The target is a DUF86 domain-containing protein from an unclassified Rhizobium.

Target sequence: MSEIDRLLDYLHRMQSAATQAIDFTRDLQPDAFERDTKTQMAVAMAFVLIGEAATRLSSRFPDFVADHPEIAWAKIRGMRDLIAHDYGELDMPVVWRTLKNELPVLIDLISQLHSRRMQGE

Starting binder sequence: MKEIYIEKFTKKEAEKLVKLLIQFYKMVKEDGDYNEKSLKFYKSVRNIIYSQYSPKEIEEMIKKQ

Backbone model:
């Protein structure tokens, strides 16, 4: 796998997991999410995947991260840590706000990156 | 992960969660570098699914991916 293919793969993994997290919660209100332990766990697994991919991308491609400050890399990497430290004490309103406010922006930014690459290739 | 009661995932819900589990496992295997807390969480989720579905059912869910 080439270096550019690996970069694109990390971006795809982030976008795919973010899309799945949004899909799990599309028809939920915040209070329903706070009572739905199955959906909470699925979203949490997506958060771990997004944060892990972003951490690996940042480590392997630091110039790309520096070139794209529009992506909130530190916050996205922190999604892994939010879940992994103590799931039983997790602040679900924080998880919900991250899901609703950060993931759609991330998906859109990654889509824009893919569009620009397709145009320049 | 502490004791958490999780009602049974429907087969469709479980398929979606298995997709995330596969994506995580592939990434960890390819890079070989592990965050232990992330891996522990992955295993907890995997074990819940494995307690709810047979190995053959899990294999079928994986093949649908």
């Amino acid at each position: 796998m080439s270096e550019i293919d690996r970069l694109l793969d990390y971006l795809h993994r982030m976008q795919s997991a973010a899309t799945q997290a949004i899909d799990f919660t599309r028809d939920l209100q915040p209070d329903a999410f706070e009572r739905d332990t199955k959906t909470q766990m699925a979203v949490a697994m997506a958060f771990v995947l997004i944060g892990e991919a972003a951490t690996r991308l940042s480590s392997r491609f630091p110039d790309f991260v520096a070139d794209h400050p529009e992506i909130a890399w530190a916050k996205i990497r922190g999604m892994r840590d939010l879940i992994a430290h103590d799931y039983g004490e997790l602040d679900m309103p924080v998880v919900w706000r991250t899901l609703k406010n950060e993931l759609p922006v991330l998906i859109d930014l990654i889509s824009q990156l893919h569009s620009r690459r397709m145009q320049g290739e | 992960m502490k004791e958490i009661y999780i009602e049974k995932f429907t087969k469709k819900e479980a398929e979606k969660l298995v997709k995330l589990l596969i994506q995580f496992y592939k990434m960890v295997k390819e890079d070989g570098d592990y965050n232990e807390k992330s891996l522990k969480f992955y295993k907890s989720v995997r074990n819940i699914i494995y307690s709810q579905y047979s190995p053959k059912e899990i294999e079928e869910m994986i093949k649908k991916q």

All structures and binding effects described here are computed, not measured.

## Variant 1: position 27

Changing methionine 27 to histidine, in the binder's first helix, likely makes the binder neither tighter nor looser than the baseline, which is the starting design. Met27 lies against the target's Arg13, Glu52, Ala53 and Arg56. Histidine keeps the Glu52 contact and hydrogen bonds to Arg13 but leaves the other two, while binder Asp31 gains a salt bridge to Arg13. The polar gains may offset the lost packing. Met27 stays.

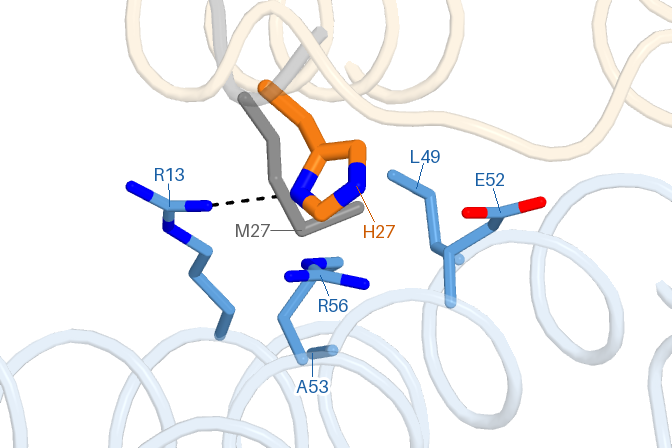
Methionine 27 to histidine near target Arg13, Glu52, Ala53 and Arg56, with the old side chain gray, the new one orange and target residues blue. These views use one predicted model apiece and draw its polar contacts as dashes; only those that persist from model to model count as bonds in the text.

## Variant 2: positions 7 and 8

Swapped into the baseline together, glutamate 7 to alanine and lysine 8 to methionine are not predicted to alter binding. Both sit in the binder's N-terminal loop. Ala7 still touches target Lys38, and Met8 keeps the backbone hydrogen bond to it, a bond that needs no particular side chain. Neither substitution is carried forward.

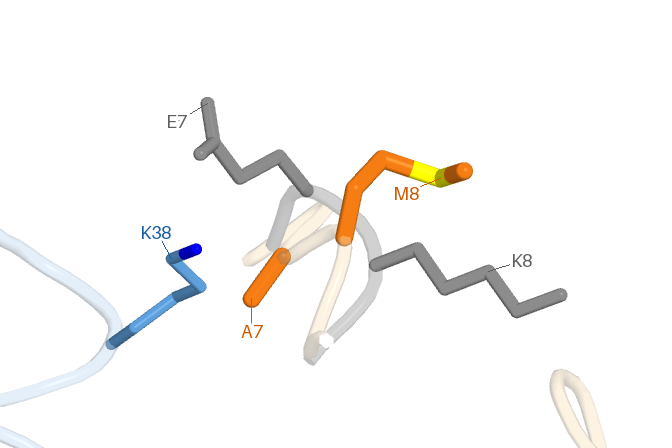
Glutamate 7 to alanine and lysine 8 to methionine beside target Lys38.

## Variant 3: position 7

Carrying glutamate 7 to tryptophan, the binder is expected to attach less firmly. Glu7 touches only target Lys38, whereas tryptophan also reaches Thr37, Met41 and Tyr87 and hydrogen bonds to Thr37. Binder Phe9 gains contact with Met41, but binder Ile6 loses its hold on both Thr37 and Met41. The bulky ring seems to displace a neighbor that fits this surface better, so the baseline keeps Glu7.

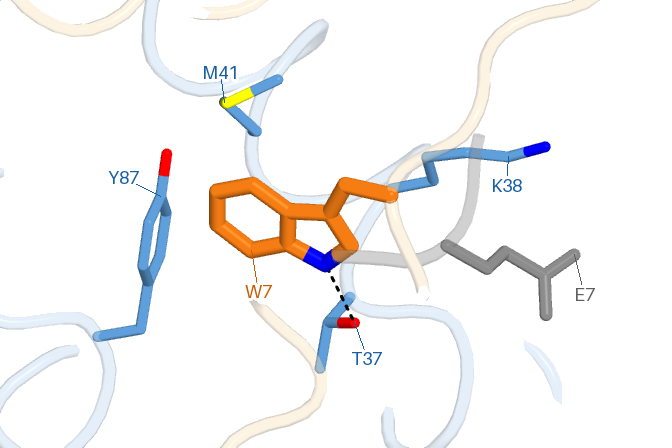
Glutamate 7 to tryptophan among target Thr37, Lys38, Met41 and Tyr87.

## Variant 4: position 41

With phenylalanine 41 to tyrosine, predicted binding holds steady. From the binder's second helix, Phe41 meets a hydrophobic patch formed by the target's Ala44, Met45, Val48, Ile83 and Tyr87. Tyrosine retains all of these except Val48, and adds a hydrogen bond to the backbone of target Met41. The site appears to accommodate the hydroxyl without profiting from it, and Phe41 remains.

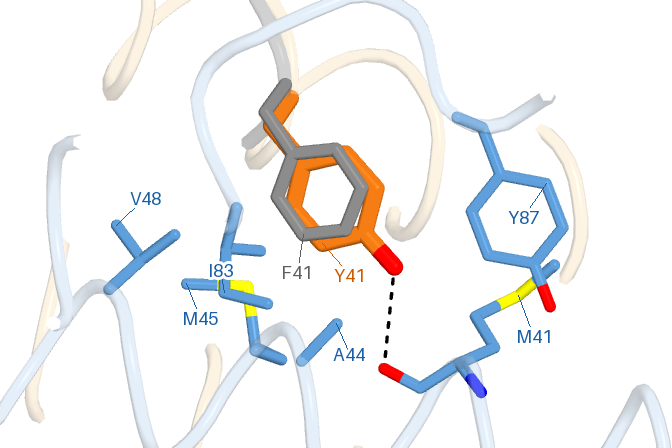
Phenylalanine 41 to tyrosine with target Met41, Ala44, Met45, Val48, Ile83 and Tyr87.

## Variant 5: positions 19 and 20

If the binder takes on lysine 19 to serine and leucine 20 to phenylalanine, both in the first helix, its engagement with the target will likely be impaired. Lys19 rests against target Gln20, which the short serine only grazes. Leu20 nestles among the target's Ala17, Gln20, Phe24, Met45 and Ala46, and phenylalanine trades Ala17 and Phe24 for Ala42 and Leu49.

Binder Leu17 and Leu21 also lose target Met45, and binder Met27 loses target Arg13. This suggests that the larger ring unsettles the helix's fit, though the effect cannot be separated from that of the serine. Both substitutions are dropped.

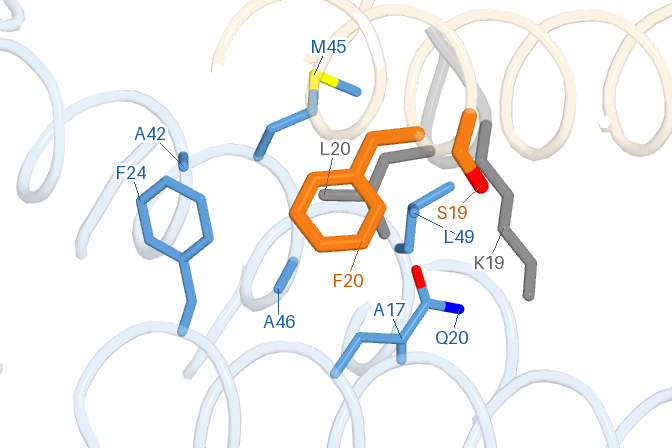
Lysine 19 to serine and leucine 20 to phenylalanine near target Ala17, Gln20, Phe24, Ala42, Met45, Ala46 and Leu49.

## Variant 6: position 4

Changing isoleucine 4 to valine likely leaves the binder as tight as the baseline. Both residues lean on target Tyr87 from the N-terminal loop, so isoleucine's extra carbon seems to add little. Ile4 stays.

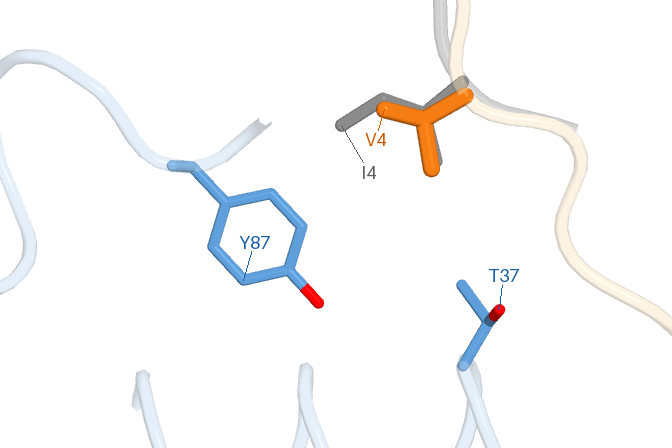
Isoleucine 4 to valine near target Thr37 and Tyr87.

## Variant 7: position 23

Introduced into the baseline, glutamine 23 to asparagine has no predicted effect on binding. Gln23, in the first helix, hydrogen bonds to the target's Ser16 and Gln20 and touches Leu49. The shorter amide gives these up and keeps only a backbone hydrogen bond with target Arg13, while binder Lys16 gains one with Gln20. The lost bonds may be worth little because water can satisfy the same groups. Gln23 is retained.

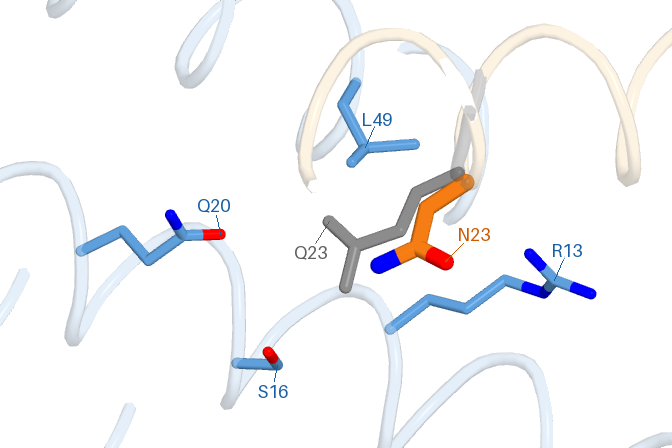
Glutamine 23 to asparagine with target Arg13, Ser16, Gln20 and Leu49.

## Variant 8: position 41

Carrying phenylalanine 41 to valine, the binder is expected to attach with equal firmness. Valine loses the ring's contacts with target Met45 and Tyr87 but still meets Ala44, Val48 and Ile83. The first helix adjusts too: binder Leu17 trades target Met45 for Phe24, and binder Leu20 trades target Phe24 for Leu49. An aromatic ring is apparently not essential here, but the substitution offers no gain and is set aside.

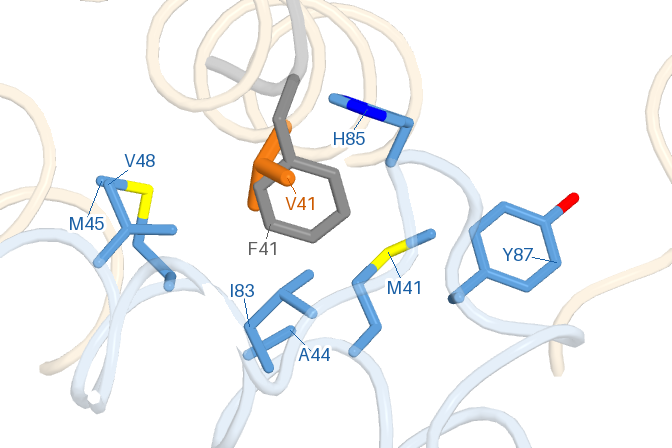
Phenylalanine 41 to valine near target Ala44, Met45, Val48, Ile83 and Tyr87.

## Variant 9: position 37

With lysine 37 to asparagine, predicted binding improves. The residue sits early in the binder's second helix and touches target Ala84 both before and after, so the contacts do not explain the gain. One possibility is that a short, neutral amide suits the neighborhood of the target's Arg80 and His85 better than a long, positively charged chain. Asn37 joins the baseline.

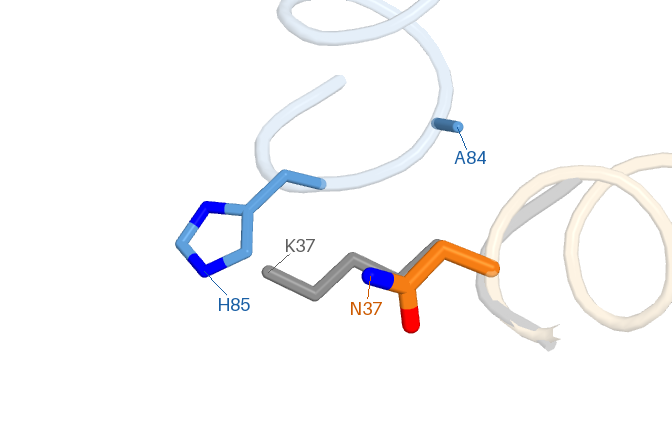
Lysine 37 to asparagine beside target Ala84 and His85.

## Variant 10: position 41

If the new baseline takes on phenylalanine 41 to leucine, its engagement with the target will likely be impaired. Leucine keeps the target's Ala44 and Met45 but loses Val48, Ile83 and Tyr87. Elsewhere, binder Ile4 leaves target Tyr87, binder Leu21 leaves Met45 and binder Phe24 leaves Glu52, although binder Leu20 gains Leu49.

Size alone cannot account for this, since the smaller valine is tolerated. Phenylalanine, tyrosine and valine all reach target Ile83 and leucine does not, which suggests that this contact matters. The comparison is imperfect because tyrosine and valine are modelled without Asn37. Phe41 stays.

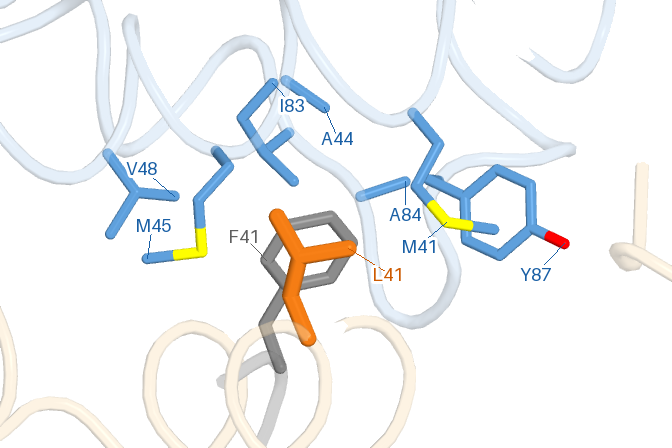
Phenylalanine 41 to leucine near target Ala44, Met45, Val48, Ile83 and Tyr87.

## Variant 11: position 30

Changing glutamate 30 to glutamine, late in the first helix, likely neither tightens nor loosens binding. Glu30 forms a salt bridge with target Arg13 but also lies near the like charge of target Asp9. Glutamine removes that repulsion and reduces the salt bridge to a hydrogen bond, effects that plausibly cancel. The baseline keeps Glu30.

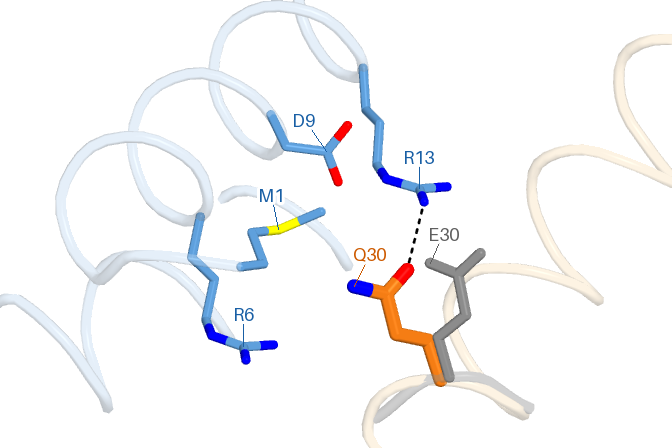
Glutamate 30 to glutamine near target Arg6, Asp9 and Arg13.

## Variant 12: positions 6 and 7

Swapped in as a pair, isoleucine 6 to valine and glutamate 7 to proline leave modelled binding unchanged. Val6 holds on to target Met41 and exchanges Thr37 for Lys38, while Pro7 touches Lys38 as glutamate does. Unlike tryptophan, these compact residues let position 6 stay on Met41, which may be why the loop tolerates them. Neither is adopted.

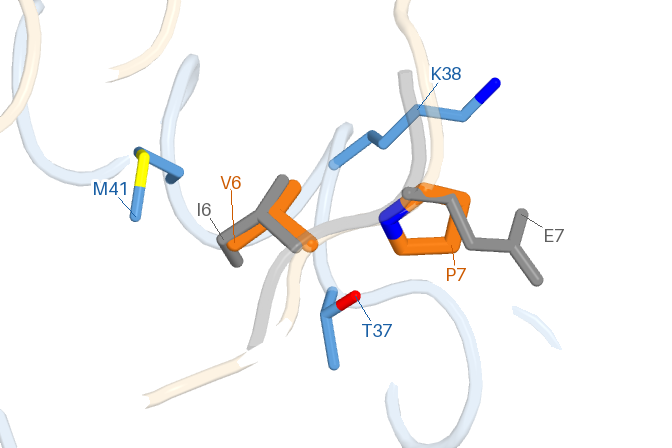
Isoleucine 6 to valine and glutamate 7 to proline with target Thr37, Lys38 and Met41.

## Variant 13: position 4

Carrying isoleucine 4 to threonine, the binder should attach just as firmly, according to the prediction. The more polar threonine gives up target Tyr87 and finds no lasting partner. Together with the valine result, this suggests that position 4 contributes little. Ile4 remains.

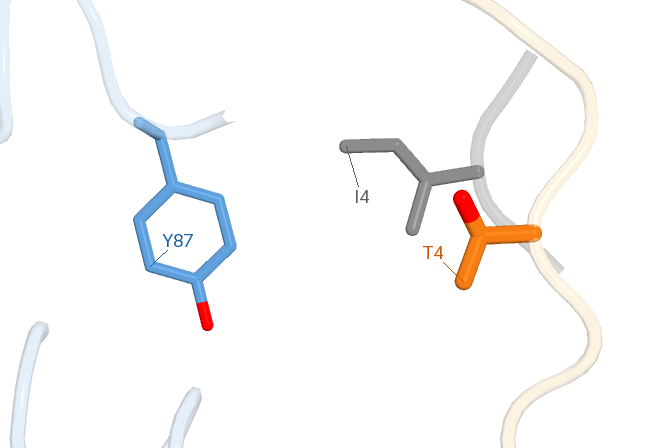
Isoleucine 4 to threonine near target Tyr87.

## Variant 14: positions 9 and 35

With phenylalanine 9 to alanine and asparagine 35 to aspartate, computed binding improves. In the N-terminal loop, Ala9 still touches target Lys38 despite losing the ring. In the loop between the helices, Asp35 keeps asparagine's contact with target Arg80 and adds a backbone hydrogen bond with target Glu52. Its negative charge may suit the arginine, although no salt bridge appears.

The N-terminal contacts also rearrange. Binder Glu7 gains a backbone hydrogen bond with target Thr37, binder Lys8 loses its own with Lys38, and binder Glu7 and Glu13 come near the like charge of target Asp36. Farther along, binder Gln23 leaves target Leu49 and binder Ser38 stops resting against Glu52. Neither substitution is tested alone, so the gain belongs to the pair, and both enter the baseline.

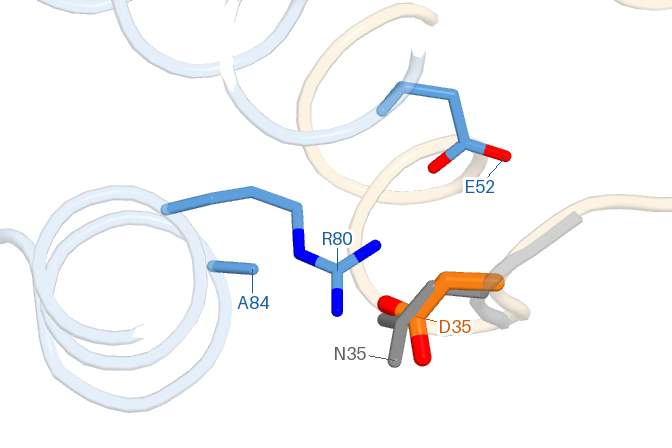
Asparagine 35 to aspartate with target Glu52, Arg80 and Ala84.

## Variant 15: position 33

If the binder takes on aspartate 33 to glutamate, its engagement with the target will likely be preserved. This residue, in the loop between the helices, makes a backbone hydrogen bond with target Arg56 in either form. Lengthening the acidic side chain adds no contact, and Asp33 stays.

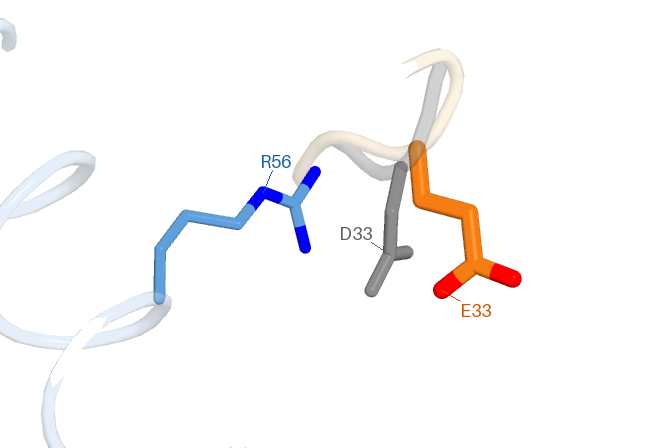
Aspartate 33 to glutamate beside target Arg56.

## Variant 16: position 7

Changing glutamate 7 to proline, this time alone, likely makes the binder neither tighter nor looser than the baseline. Proline keeps the contact with target Lys38 and removes the repulsion from Asp36, but loses the backbone hydrogen bond with Thr37. Binder Glu13 also moves clear of Asp36, binder Ile4 reaches Thr37, and binder Asp31 gains a salt bridge with target Arg60. The gains and the loss appear to balance, and Glu7 is retained.

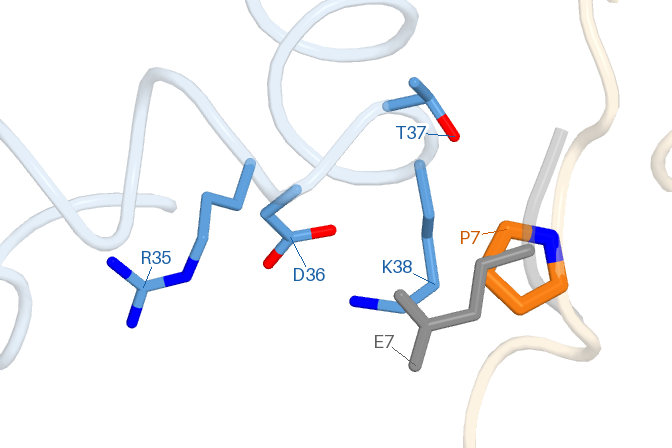
Glutamate 7 to proline near target Arg35, Asp36, Thr37 and Lys38.

## The resulting design

The best design overall is variant 14, which carries phenylalanine 9 to alanine, asparagine 35 to aspartate and lysine 37 to asparagine. It is predicted to bind better than the starting design, and its interface is modelled with confidence. In this model, binder Asn37 also hydrogen bonds to target His85.

Final binder sequence: MKEIYIEKATKKEAEKLVKLLIQFYKMVKEDGDYDENSLKFYKSVRNIIYSQYSPKEIEEMIKKQ

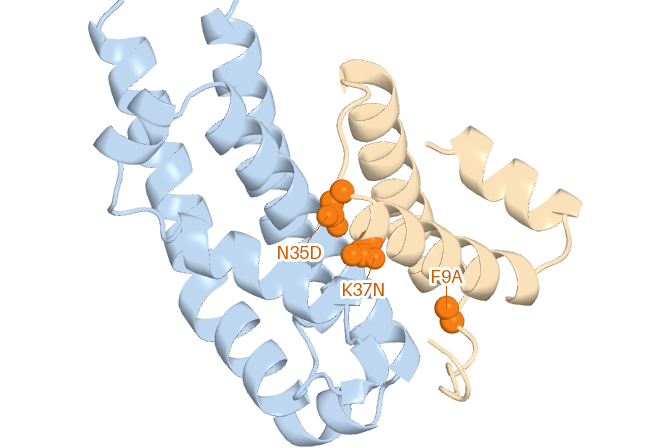
The whole final complex, with the target pale blue, the binder pale orange and side chains that differ from the start shown as orange spheres.

## What this target wants

The predictions favor a hydrophobic face spanning both binder helices. Binder Leu17, Leu21, Phe24, Phe41, Tyr42 and Val45 surround target Met45, while binder Leu20 fits among the target's Ala17, Gln20, Phe24 and Ala46. Most of these positions are not varied, so their importance is inferred from structure. Position 41 does best with a side chain that reaches target Ile83, whether phenylalanine, tyrosine or valine.

Beside this core, the models place binder Asp31, also unvaried, against the target's Arg6, Tyr10 and Arg56. They favor asparagine over lysine at position 37, and aspartate at 35 in combination with alanine at 9. Positions 4, 23, 27, 30 and 33 accept the alternatives tried without predicted gain, and the N-terminal loop tolerates compact residues, with position 6 staying on target Met41.

The predictions argue against tryptophan at 7, leucine at 41, and phenylalanine at 20 paired with serine at 19. Each costs neighboring binder residues some of their contacts, so a substitution here is best judged by its effect on the surrounding fit as well as by the contacts it makes itself.